# Designing a nanobody against ribosomal silencing factor RsfS

Target, RsfS from Gammaproteobacteria: MLREELKDFLADKADDMKAENIQIINVEGKSNVTDFMIVCTGTSKRHVASIAEHASEEVKKMGMDPLAMDGEEQGEWVILDMGTSMLHVMQEEQRELYQLEKLWG

Starting nanobody, numbered sequentially along the chain: QVQLQESGGGLVQAGGSLRLSCKASGITLSKYTMTWYRQAPGKERELVALIPGKYFADTVDSVKGRFTISRDNVQNTVYLEMNNLKPEDTAVYYCNARNGSYGADYWGQGTQVTVSS

Folding the sequences together gives this model.
């Protein structure tokens, strides 16, 4: 799957799980860790986990291997690292607190 | 009792380097989003760097490429490596440990960083 397709695929898989306020942010030239950040909101610890798990399972079905999943222990900000794209699934409180769109925009 | 203790601040000339440490007691840092904030005189406290879990870390644009946040969960410590320091980096630096599921929001006392020209 091409880089441009992967970012859209991750957004689509988050939408499958009813993630809120899904945004794709191009961070080429701004970040050393990835090219695209997909930021979305889950309504609970369980919902955040379900969104991230679904996205992980779906990329595996497409023959890709996630590099890492981070933040599962806390459950309020879970990150699926695919290399060229990262899915950030956050509860609303953390998303408002850290305002990643401003950090990377 | 929970305590975050920052250390490593001081006076340094522009272009210099400092390494801040934040040692925690009473909590297990691996369960917390760790951040560094700073507050310059007459300004609001602002985010500098964050590390939500084990691997992902980032900084605000004004310090990108110069500052690096890291954590050592075995030593229960978070670090802020600061290189190529500028006078505008002068501030009190605070570490923060946050977990919303616990209702937890812990702050250290801060460490002063002063960068002279």

Nothing was measured in the laboratory, and all structures and outcomes were computed.

## Contacts across the binding loops

The K54R substitution, in the nanobody's CDR2, was predicted to be neutral with respect to affinity. Both residues hydrogen-bonded to target D70 through their backbone, a contact that needs no particular side chain. The starting sequence remained the parent.

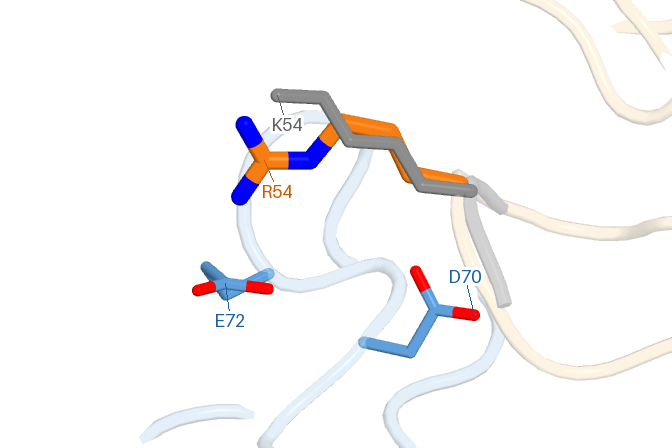
K54R near target D70 and E72, with the old side chain in gray, the new in orange and the target in blue. Here and below, any dashes link polar atoms that lie close in one sampled model; a bond that most other predictions lack is treated as absent in the text.

With T35I, in CDR1, predicted binding suffered. Threonine had rested against target Y98, whereas isoleucine only grazed target L97. The larger side chain apparently fitted less well, and the mutation was dropped.

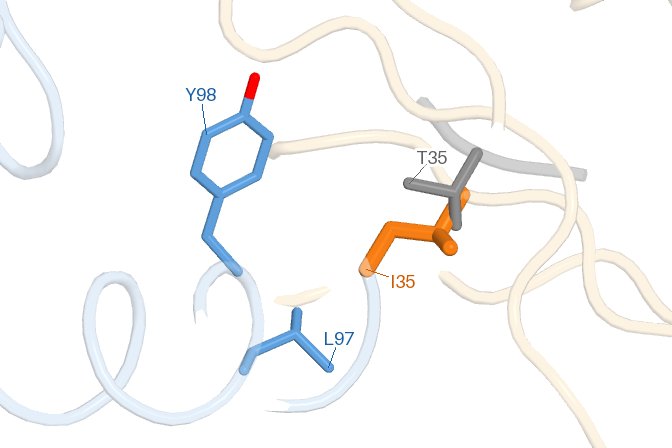
T35I beside target L97 and Y98.

For D58E, in CDR2, the predicted consequence was a gain. Glutamate kept the hydrogen bond to target W104 and also lay against target L103, probably thanks to its extra methylene group. Elsewhere, binder S30, T33 and Y55 gained contacts with target E73, W77 and A68, respectively, while binder F56 lost touch with target W104. This design became the parent.

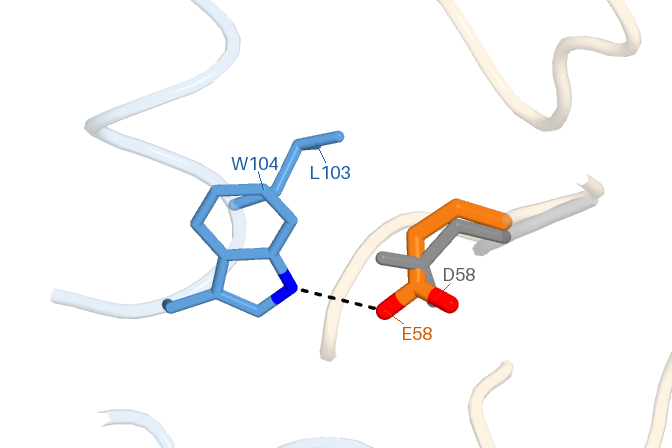
D58E beside target L103 and W104.

The S30N/E58D/G100N combination was expected to leave affinity about the same. Binder N30 kept a hydrogen bond to target E73, and binder N100 added one to target E93, but the return to aspartate at 58 gave up target L103. Gains and losses may have cancelled. The parent was retained.

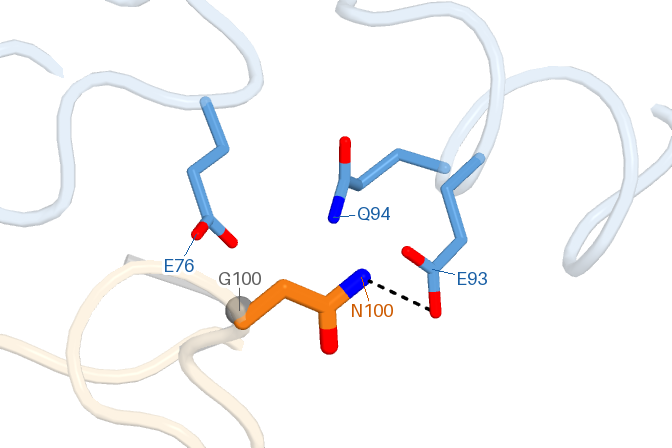
G100N among target E76, E93 and Q94.

## The aromatic positions of CDR2

With Y55W/F56D/S101D, predicted binding suffered severely, and no reliable complex emerged. In the parent, binder F56 had lain among target V33, M37, W77, I79, M86 and H88, a largely nonpolar patch ill suited to a carboxylate. Binder D101 might also have repelled target E76. The design was discarded without separating these effects.

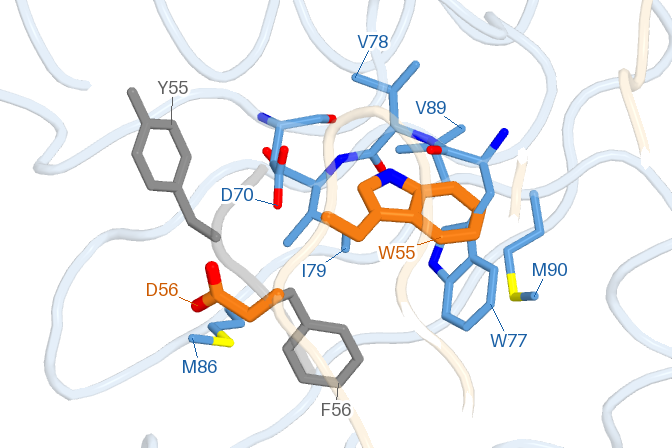
F56D and Y55W laid onto the parent's pose, near target D70, W77, I79 and M86.

For Y55R, the model showed no real difference in binding. Arginine preserved the contact with target A68 and the backbone hydrogen bond to target D70. It exchanged tyrosine's packing against D70 for a salt bridge to target D81, seemingly an even trade, and the parent stayed.

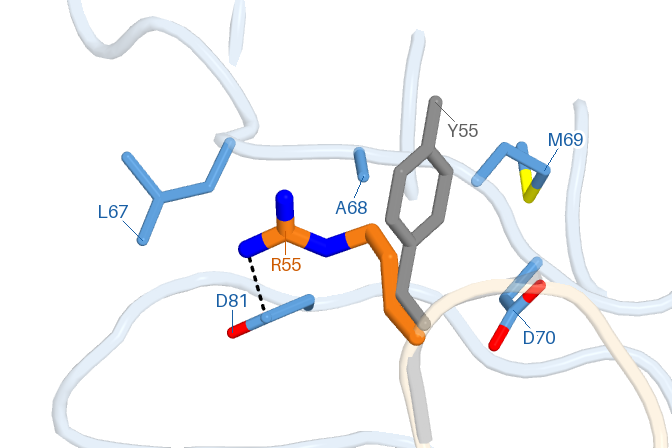
Y55R with target A68, D70 and D81.

The F56S substitution was predicted to reduce affinity sharply, leaving no dependable binding arrangement. A small, polar serine could hardly cover the surface that phenylalanine had occupied. Because the mutation came alone, it suggested that losing the ring could also have sufficed to undo Y55W/F56D/S101D. It was rejected.

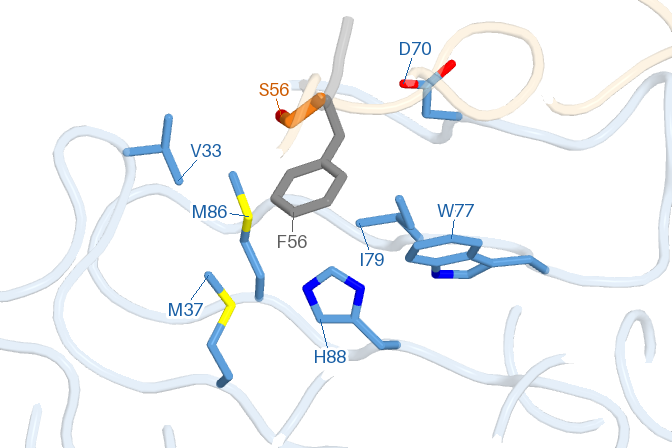
F56S laid onto the parent's pose, among target V33, M37, W77, I79, M86 and H88.

With P52F/Y55R/N99Q, predicted binding improved. Binder F52 lost proline's backbone hydrogen bond to target Q74 but extended its packing from target W77 to I79. Binder R55 formed a salt bridge with target D81, lay against target M86 and hydrogen-bonded to the backbone of target V33 and G83. In CDR3, Q99 rested against target Q74 instead of bonding to its backbone.

Nearby, binder K54 gained a salt bridge to target D70 and binder F56 regained target W104, although CDR1 lost contacts. Since Y55R alone had been neutral, the gain presumably required at least one of the other mutations. All three were carried into the new parent.

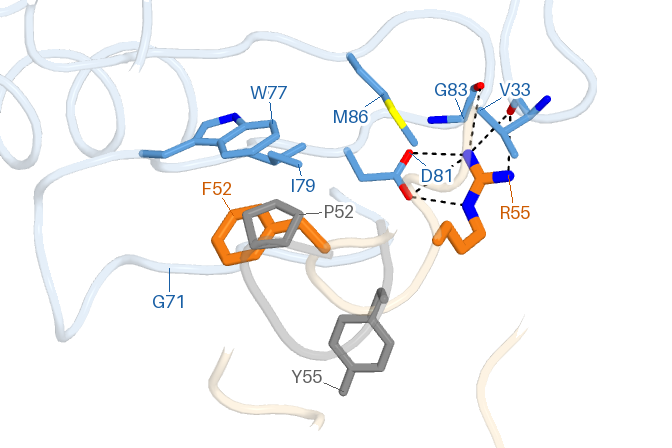
Y55R and P52F with target V33, W77, I79, D81, G83 and M86.

For F56L, the predicted consequence was a loss. Leucine still touched target W77, I79 and H88, but no longer reached target M37, L100 or W104. Hydrophobic character alone appeared insufficient without the breadth of the ring, and phenylalanine was kept.

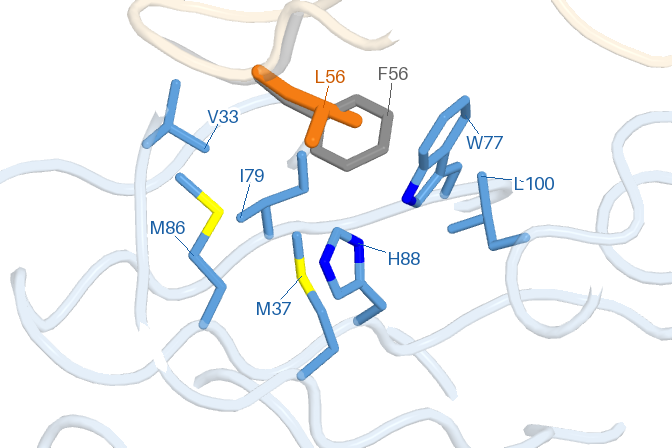
F56L among target M37, W77, I79, H88 and L100.

## Around target D70

The T33S/G53R/R55A combination was predicted to reduce affinity greatly, and the complex could not be modelled with confidence. Alanine could not supply the salt bridge or side-chain hydrogen bonds of binder R55. Serine lacked the methyl group of binder T33, which had touched target Y98, and arginine added bulk where binder G53 had just brushed target D70. Any of these could have contributed, and none was kept.

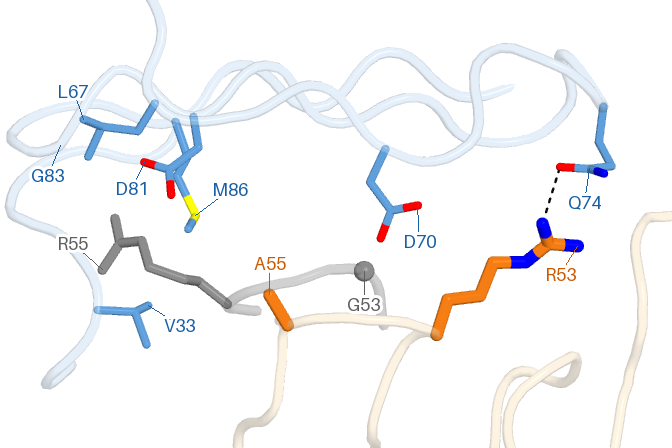
R55A and G53R near target V33, D70, D81, G83 and M86.

When K54R was tried in the current parent, predicted binding was unaffected. Arginine reproduced lysine's salt bridge and backbone hydrogen bond with target D70, and also touched target A68. Either positive side chain seemed to serve, so lysine stayed.

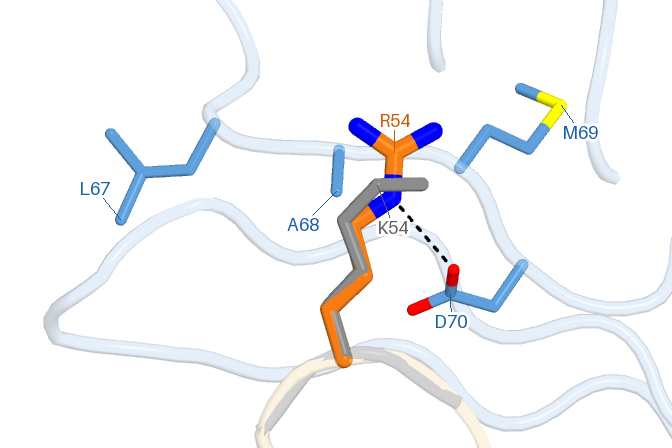
K54R beside target A68 and D70.

## CDR3 and target E76

For Y102T, the model showed little difference in binding. Tyrosine had only skimmed target E76, and threonine made no persistent contact, so there was probably little to lose. Elsewhere, binder R98 gained a salt bridge to target E93, while binder S101 lost a hydrogen bond to target Q94. The parent was unchanged.

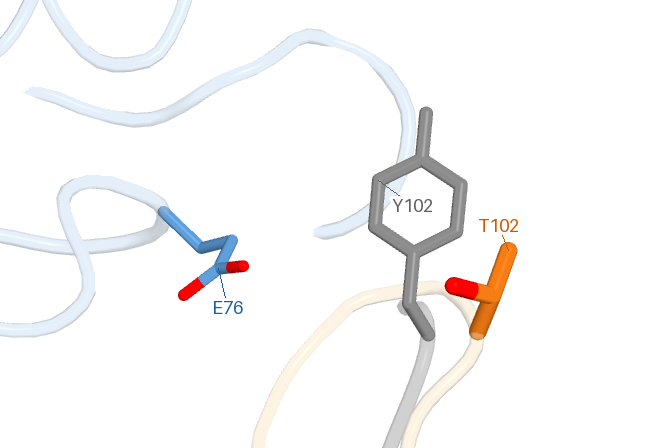
Y102T near target E76.

The G100S substitution was predicted to enhance affinity. Glycine had made only glancing contact with target E76 and Q94, whereas serine hydrogen-bonded to E76. Binder Y102 now lay against E76 and hydrogen-bonded to target E93, and binder F52 reached target G71. The small hydroxyl side chain suited this acidic surface and may have steadied the loop. This design became the parent.

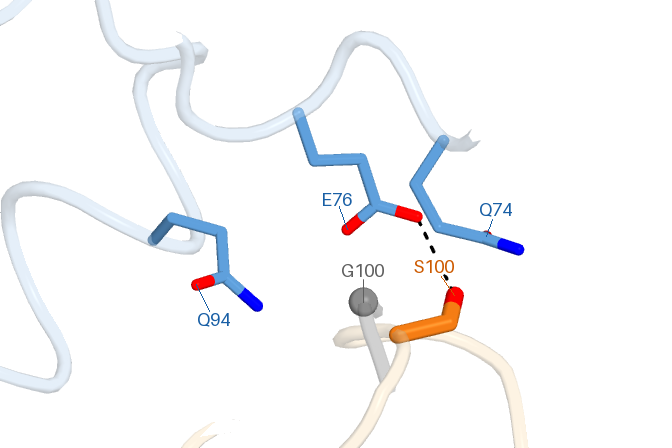
G100S with target Q74, E76 and Q94.

## The nonpolar patch and its surroundings

With F56N, predicted binding suffered heavily. Of the residues that phenylalanine had covered, asparagine touched only target I79, and binder E58, D61 and S101 also lost contacts. As with serine, a small polar group seemed unable to replace the ring. The mutation was rejected.

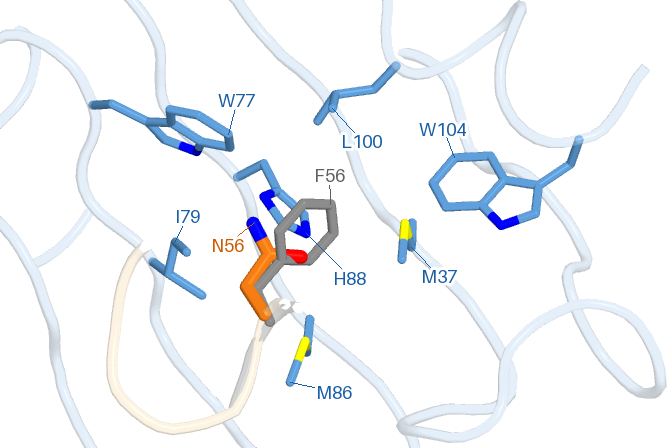
F56N among target M37, W77, I79, H88, L100 and W104.

For L50I, in CDR2, the predicted consequence was negligible. Isoleucine kept the contact with target W77 and exchanged target L103 for Y98, while binder F52 lost target G71. The two aliphatic isomers appeared about equally suitable, and leucine remained.

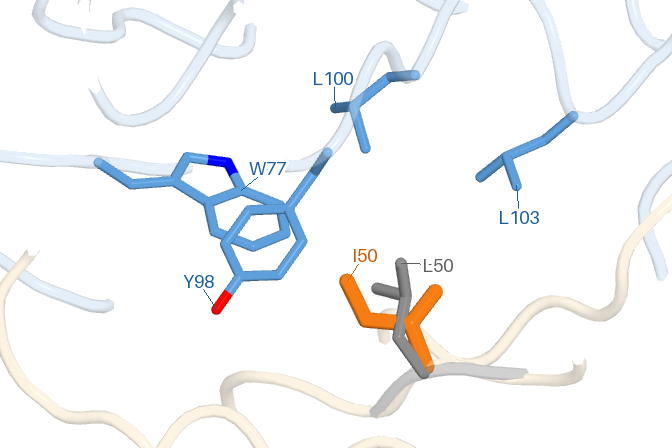
L50I beside target W77, Y98 and L103.

The G53D/S100A/Y102F combination was predicted to reduce affinity markedly. Binder D53 bonded to the backbone of target G71 but placed its negative charge beside target D70, and binder K54 lost its salt bridge and backbone hydrogen bond there. The other mutations removed the hydroxyl groups of binder S100 and Y102, along with their hydrogen bonds to target E76 and E93. Repulsion and lost bonds plausibly both mattered, but their shares were unresolved. The parent was retained.

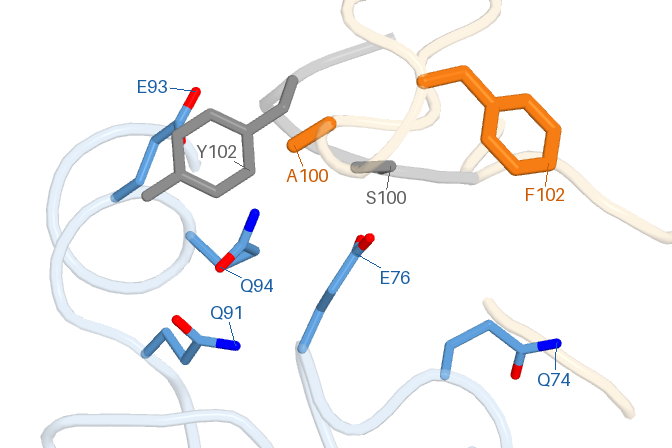
S100A and Y102F near target E76, E93 and Q94.

## What the target asks of a binder

The best design carried P52F/Y55R/D58E/N99Q/G100S. Its complex was modelled with confidence, and its predicted binding was far better than that of the starting nanobody.

Final sequence: QVQLQESGGGLVQAGGSLRLSCKASGITLSKYTMTWYRQAPGKERELVALIFGKRFAETVDSVKGRFTISRDNVQNTVYLEMNNLKPEDTAVYYCNARQSSYGADYWGQGTQVTVSS

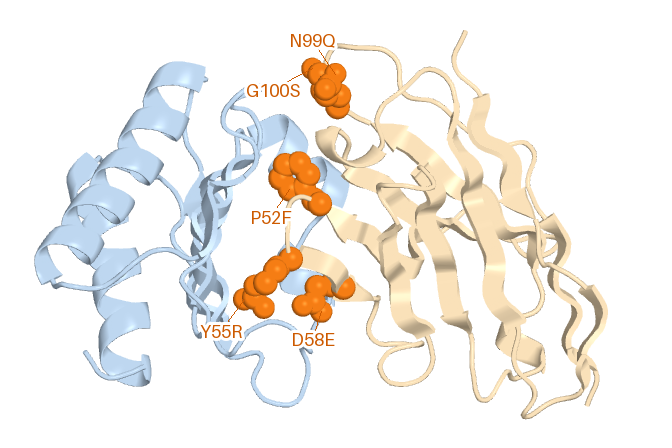
The final complex, with the target in pale blue, the binder in pale orange and the mutated side chains as orange spheres.

Above all, the predictions favored phenylalanine at binder position 56, spread across the patch formed by target M37, W77, I79, H88, L100 and W104. Leucine was poorer there, and serine and asparagine were far poorer. Beside it, binder position 50 accepted leucine or isoleucine, and F52 added packing against target W77 and I79, although its benefit was never isolated.

Around that patch, the predictions favored complementary polar groups. Binder E58 reached target W104, and binder S100 donated a hydrogen bond to target E76; each had improved predicted binding as a single mutation. Lysine or arginine at binder position 54 paired with target D70, while binder R55 paired with target D81 and helped, if at all, only in combination.

The predictions argued against shrinking binder F56 or making it polar, and against isoleucine in place of binder T35. More tentatively, since the evidence came from combined mutations, they discouraged replacing binder G53 with a charged residue, truncating binder R55, or removing the CDR3 hydroxyl groups that met the target's glutamates.